# Reshaping an antibody against an IS200-like transposase

Target, an IS200-like transposase from Pseudomonadota: MARLPRIVIPGHPHHITQRGNRRSRVFFDEGDYVLYVDLLSEAALKFGTEIWSYCLMPNHVHLIAVPSDKNGLRETFADAAILAISMHT

Starting antibody Fv: VH: QVQLQESGPGLVAPSQSLSITCTVSGFSLTYHSVNWVRQPPGKGLEWLGMILSIDLELYNSALKSRLSISKDNSKSQVFLKMNSLHTDDTARYYCARGRLGSMDYWGQGTTLTVSS VL: DIVLTQSPASLSASVGETVTITCRASGNIGYTLAWYQQKQGKSPQLLVYYVDNLADGVPSRFSGSGSGTQYSLKINSLQPDDFGSYYCQHRRYLPATFGGGTKLEIK

The site centers on a target helix that mixes acidic residues (Glu30, Asp32, Asp38, Glu42) with nonpolar ones (Val34, Val37, Leu40, Ala44, Leu45). Nearby lie the target's strand residues Thr49, Glu50, Ile51 and Tyr54.

All structures and binding effects here are computed, not measured. Antibody residues are marked heavy or light and numbered sequentially along each chain. Each variant is made from the template, the best design so far.

## Variant 1

Heavy Tyr31 rests against target Ala44 and Leu45 and hydrogen-bonds to the Thr49 backbone; light Tyr93 contacts target Asp29. What do phenylalanine in place of heavy Tyr31 and serine in place of light Tyr93 do to the interaction?

Result: Nothing notable; the predicted interaction holds, and the template stays. Phenylalanine keeps the packing without the hydrogen bond, suggesting that the ring matters more than the hydroxyl. Serine only grazes the target, and light Arg91 loses its salt bridge to target Asp38.

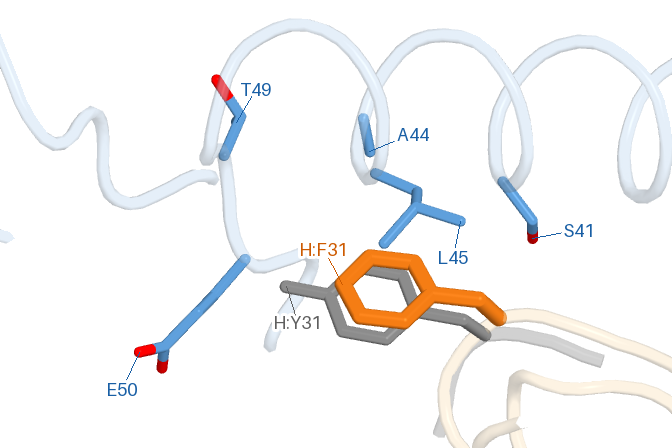
Phenylalanine (orange) in place of heavy Tyr31 (gray), with target Ala44, Leu45 and Thr49 (blue). Here and below, any dashes link polar atoms that lie close in one sampled model; the discussion ignores those that don't recur across predictions.

## Variant 2

Light Tyr31 and Tyr50 skim the target, while light Leu94 contacts target Glu30. With glycine, methionine and tyrosine in their respective places, does the antibody bind more or less avidly?

Result: More avidly, by prediction, and this becomes the template. Light Tyr94 covers target Glu30, Gly31 and Val34, while the other two make no lasting contact. The ring's broader coverage may help, but its contribution is not isolated.

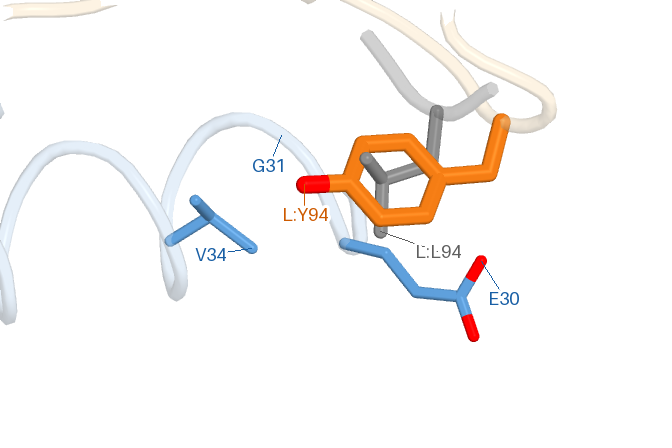
Tyrosine in place of light Leu94, with target Glu30, Gly31 and Val34.

## Variant 3

Heavy Ile54 lies against target Val37 and Tyr54. Does leucine in its place affect binding?

Result: It doesn't appear to in the model, so the template stands. Leucine adds contact with target Ile51 and a backbone hydrogen bond to target Tyr54, yet these similarly sized nonpolar residues seem interchangeable.

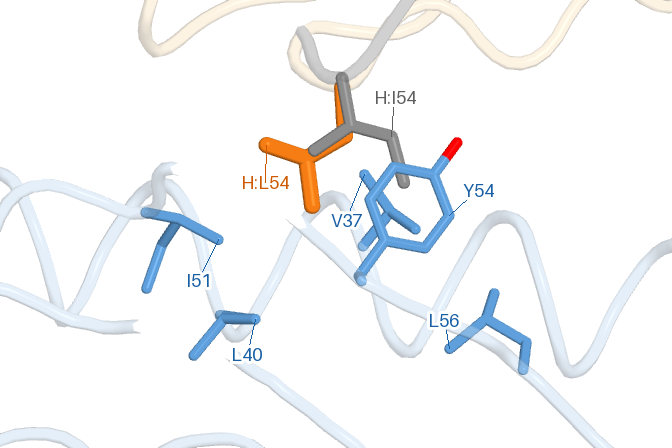
Leucine in place of heavy Ile54, with target Val37, Ile51 and Tyr54.

## Variant 4

Heavy Ser33 brushes target Asp38, and heavy Ile54 contacts target Val37 and Tyr54. What do proline in place of Ser33 and phenylalanine in place of Ile54 do to the strength of the complex?

Result: They weaken the modelled complex and are dropped. Phenylalanine additionally reaches target Leu40 and Ile51, and proline still brushes Asp38, so contacts do not explain the loss. Either replacement might strain its loop.

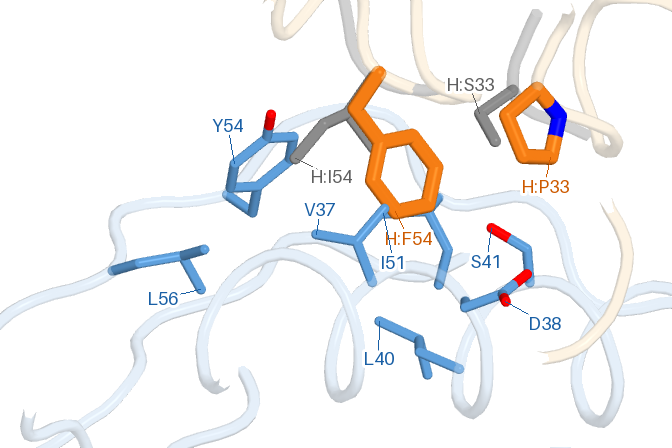
Phenylalanine and proline in place of heavy Ile54 and Ser33, with target Val37, Asp38 and Tyr54.

## Variant 5

Heavy Ser53 hydrogen-bonds to target Ser41; light Tyr94 covers target Glu30, Gly31 and Val34. Do phenylalanine in place of heavy Ser53 and isoleucine in place of light Tyr94 make the antibody stick better?

Result: Yes, predicted binding improves greatly, and both enter the template. Phenylalanine nestles against target Val37, Leu40, Ser41 and Ile51, while isoleucine retains only Glu30. Burying the mostly nonpolar patch between helix and strand is the likeliest cause, though the replacements come together.

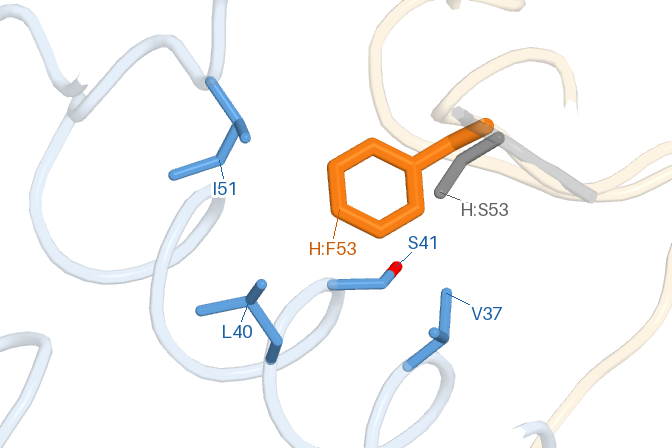
Phenylalanine in place of heavy Ser53, with target Val37, Leu40, Ser41 and Ile51.

## Variant 6

Heavy Tyr31 engages target Ser41, Ala44, Leu45 and Thr49; heavy Leu52 covers target Val34 and Val37. Do threonine in place of Tyr31 and histidine in place of Leu52 enhance binding?

Result: No, computed binding falls sharply, and neither is kept. Threonine makes no stable contact, while histidine keeps both valines and hydrogen-bonds to target Asp38. The antibody shifts, and heavy Phe53 leaves target Leu40 and Ile51. Lost packing probably outweighs the new bond.

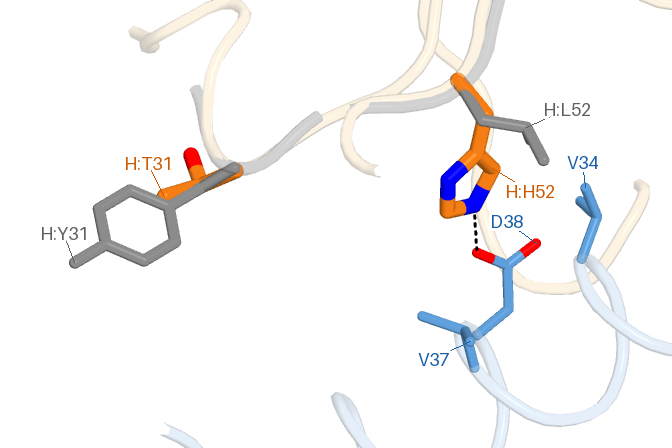
Threonine and histidine in place of heavy Tyr31 and Leu52, with target Val34, Val37 and Asp38, and the template overlaid on the new pose.

## Variant 7

Light Met50 has no lasting target contact. What does restoring tyrosine in its place do to the interaction?

Result: The predicted interaction holds, and methionine stays. Tyrosine finds no steady partner either, so this position probably contributes little.

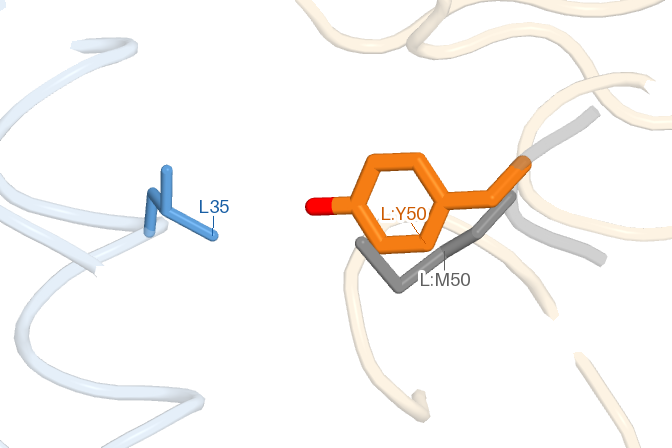
Tyrosine in place of light Met50, with target Leu35.

## Variant 8

Heavy Thr30 does not consistently touch the target. With valine in its place, does the antibody bind more or less avidly?

Result: Apparently neither; modelled binding is similar, and the template remains. Valine also stays unengaged. Heavy Tyr31 loses its hydrogen bonds to the target, again suggesting that they are dispensable.

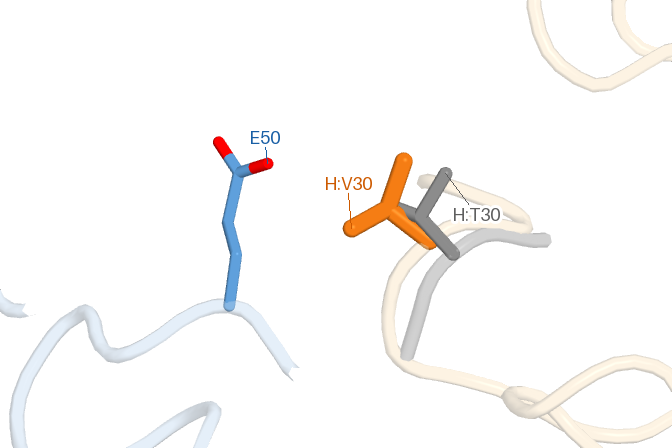
Valine in place of heavy Thr30, with target Glu50.

## Variant 9

Heavy Asp55 only grazes target Tyr54. Does glycine in its place affect binding?

Result: It seems to: predicted binding improves, and glycine joins the template. Its own contact remains faint, but heavy Leu56 now meets target Tyr54, and heavy Thr30 meets target Glu50. Glycine may let the loop settle, or removing a negative charge may ease repulsion from this acidic site.

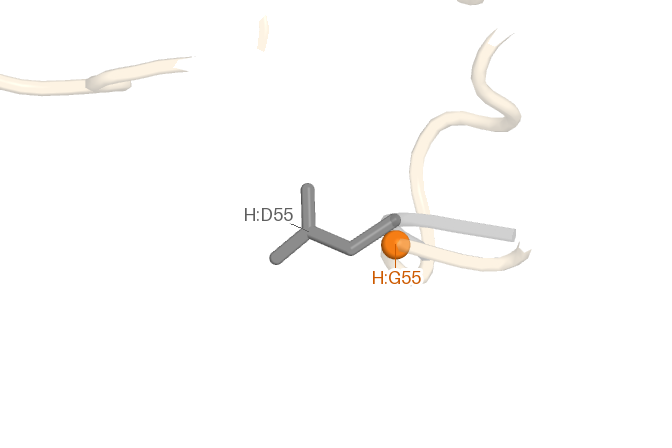
Glycine in place of heavy Asp55, with no target residue near enough to show.

## Variant 10

Heavy Phe53 contacts target Val37, Leu40, Ser41 and Ile51; heavy Leu56 contacts target Tyr54. What do leucine in place of heavy Phe53 and tyrosine in place of heavy Leu56 do to the complex's strength?

Result: They weaken it greatly in the model and are discarded. Leucine reaches only target Val37, and tyrosine moves to target Leu56. Uncovering the patch beneath the phenylalanine ring plausibly contributes.

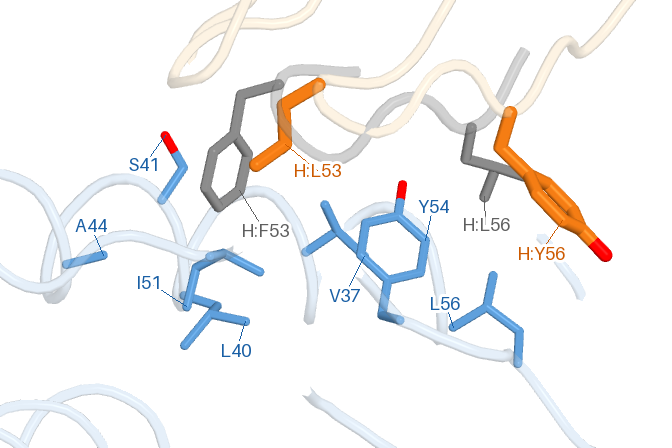
Leucine and tyrosine in place of heavy Phe53 and Leu56, with target Val37, Leu40, Ile51 and Leu56.

## Variant 11

Heavy Thr30 now contacts target Glu50, while light Val51 has no steady partner. Do valine in place of heavy Thr30 and threonine in place of light Val51 make the antibody stick better?

Result: No, predicted binding stays roughly level, and the template is retained. Valine keeps the Glu50 contact and threonine gains none, as might be expected of exchanges that preserve shape.

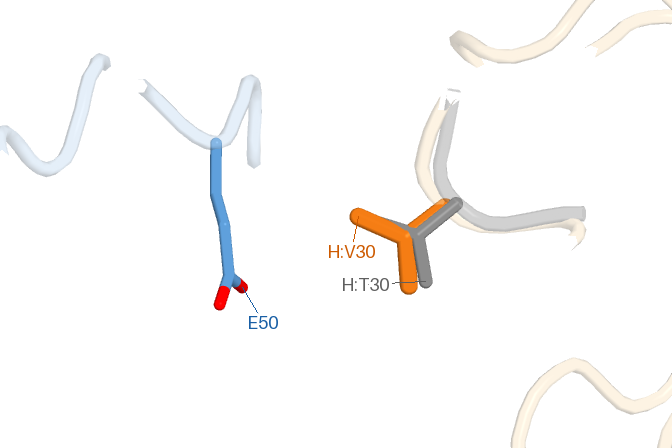
Valine in place of heavy Thr30, beside target Glu50.

## Variant 12

Heavy Leu52 covers target Val34 and Val37; heavy Leu58 touches target Glu30 and Val34. Do arginine in place of Leu52 and glutamate in place of Leu58 enhance binding?

Result: No, they reduce computed binding severely and are dropped. Arginine keeps only Val37, and glutamate disengages. Charged groups likely make poor cover for Val34, and target Glu30 may repel the glutamate.

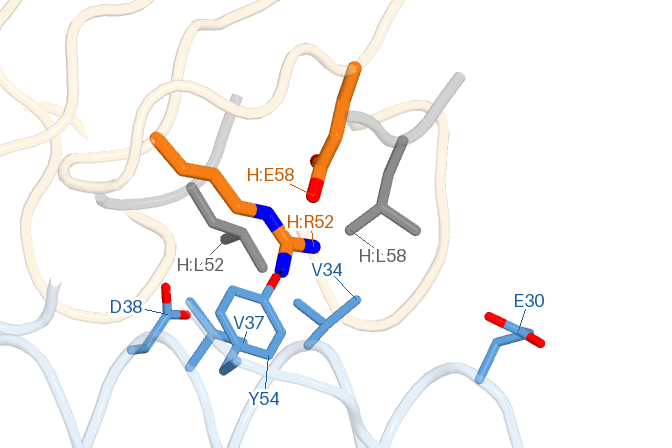
Arginine and glutamate in place of heavy Leu52 and Leu58, with target Glu30, Val34 and Val37.

## Variant 13

Heavy Thr30 still lies against target Glu50. What does valine in its place, alone this time, do to the interaction?

Result: Nothing notable is predicted, and threonine stays. Valine makes the same contact, so the hydroxyl seems unnecessary.

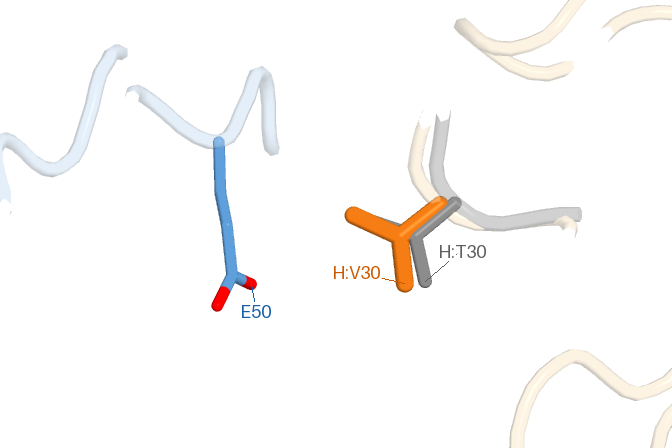
Valine in place of heavy Thr30, near target Glu50.

## Variant 14

Heavy Thr30 contacts target Glu50, and heavy Leu52 covers target Val34 and Val37. Light Arg91 touches Val34 and forms a salt bridge with target Asp38. With proline, glycine and proline in their respective places, is binding more or less avid?

Result: Far less avid, by prediction; the template stands. Both heavy positions lose their hold, and light Pro91 merely skims target Gly31. Lost nonpolar cover and lost charge pairing may both contribute.

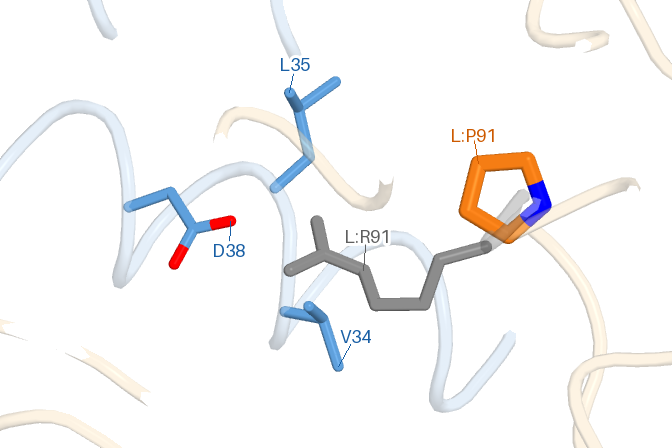
Proline in place of light Arg91, with target Val34, Leu35 and Asp38.

## Variant 15

Heavy Tyr31, Leu52 and Phe53 together cover the target's helix face from Val34 to Leu45. Do tryptophan, asparagine and tyrosine in their respective places affect binding?

Result: They seem to: predicted binding weakens greatly, and none is kept. No reliable arrangement emerges, so the new contacts are unknown. Added bulk and polarity may suit this face poorly.

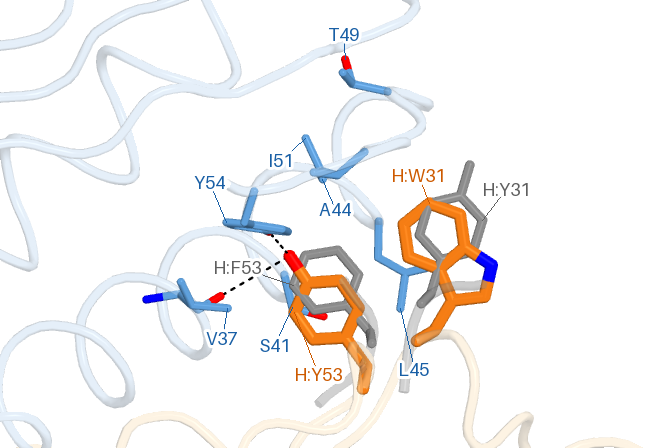
Tryptophan and tyrosine in place of heavy Tyr31 and Phe53, with target Val37, Ser41, Leu45 and Ile51.

## Variant 16

Heavy Tyr31 contacts target Ala44, Leu45 and Thr49; heavy Ile54 contacts target Val37, Ile51 and Tyr54. What do leucine in place of Tyr31 and valine in place of Ile54 do to the complex's strength?

Result: They greatly weaken the computed complex and are set aside. Leucine gains a backbone hydrogen bond to target Ser41 but loses Ala44 and Thr49, while valine loses Ile51. The smaller side chains probably leave the interface underfilled.

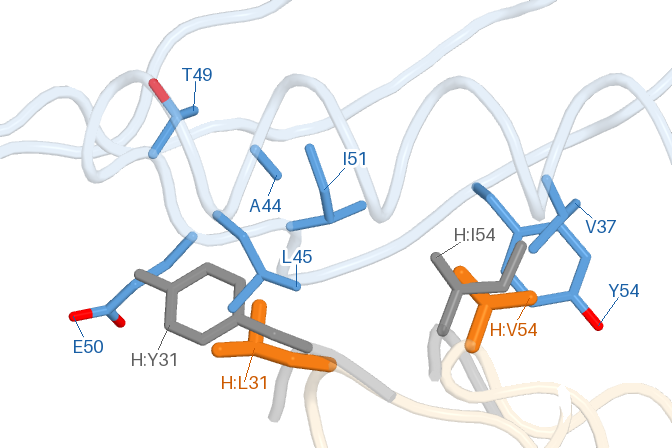
Leucine and valine in place of heavy Tyr31 and Ile54, with target Ala44, Leu45, Ile51 and Tyr54.

## Variant 17

Heavy Tyr31 and Phe53 cover the patches around target Leu45 and Leu40, and heavy Arg99 pairs with target Glu42. Do arginine, isoleucine and glutamate in their respective places enhance binding?

Result: No, predicted binding drops steeply, and the template stays. The antibody cannot be placed with confidence. Losing both rings and setting a negative charge near Glu42 are plausible causes that cannot be separated.

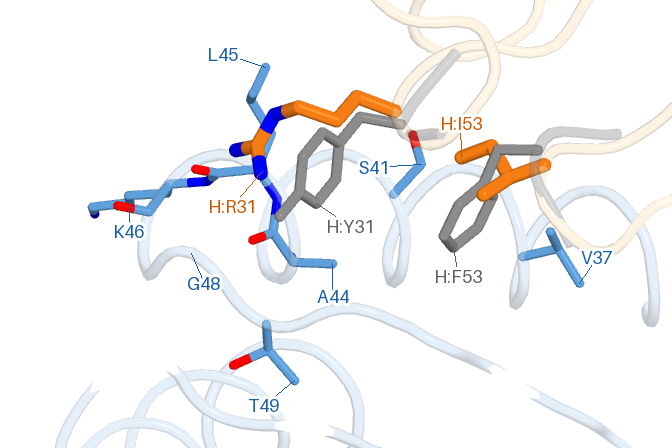
Isoleucine and arginine in place of heavy Phe53 and Tyr31, overlaid on the template's pose, with target Val37, Ser41 and Leu45.

## What the target wants

The best design is variant 9, predicted to bind far better than the start. It carries heavy Phe53 and Gly55 with light Gly31, Met50 and Ile94.

Final sequence: VH: QVQLQESGPGLVAPSQSLSITCTVSGFSLTYHSVNWVRQPPGKGLEWLGMILFIGLELYNSALKSRLSISKDNSKSQVFLKMNSLHTDDTARYYCARGRLGSMDYWGQGTTLTVSS VL: DIVLTQSPASLSASVGETVTITCRASGNIGGTLAWYQQKQGKSPQLLVYMVDNLADGVPSRFSGSGSGTQYSLKINSLQPDDFGSYYCQHRRYIPATFGGGTKLEIK

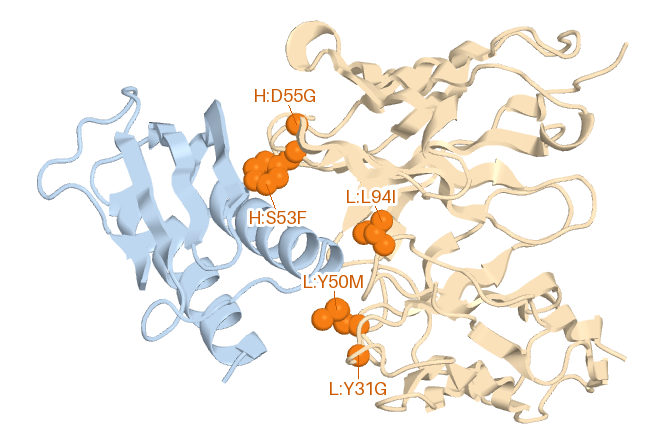
The final complex, with the target pale blue, the antibody pale orange and side chains that differ from the start as orange spheres.

The predictions favor nonpolar cover from the heavy chain: phenylalanine at 53 over target Leu40 and Ile51, tyrosine or phenylalanine at 31 against target Ala44 and Leu45, and leucines at 52 and 58 around target Val34. Isoleucine or leucine suits heavy 54, and glycine is preferred to aspartate at heavy 55. Around this core, the best model pairs heavy Arg99 with target Glu42, light Arg91 with target Asp38, and light Arg92 with target Asp29 and Asp32.

Heavy 30 and light 50 tolerate the single replacements tried. The predictions disfavor shrinking the core side chains, making them polar or charged, and removing the arginines that face acidic residues, although these cautions all rest on combined replacements.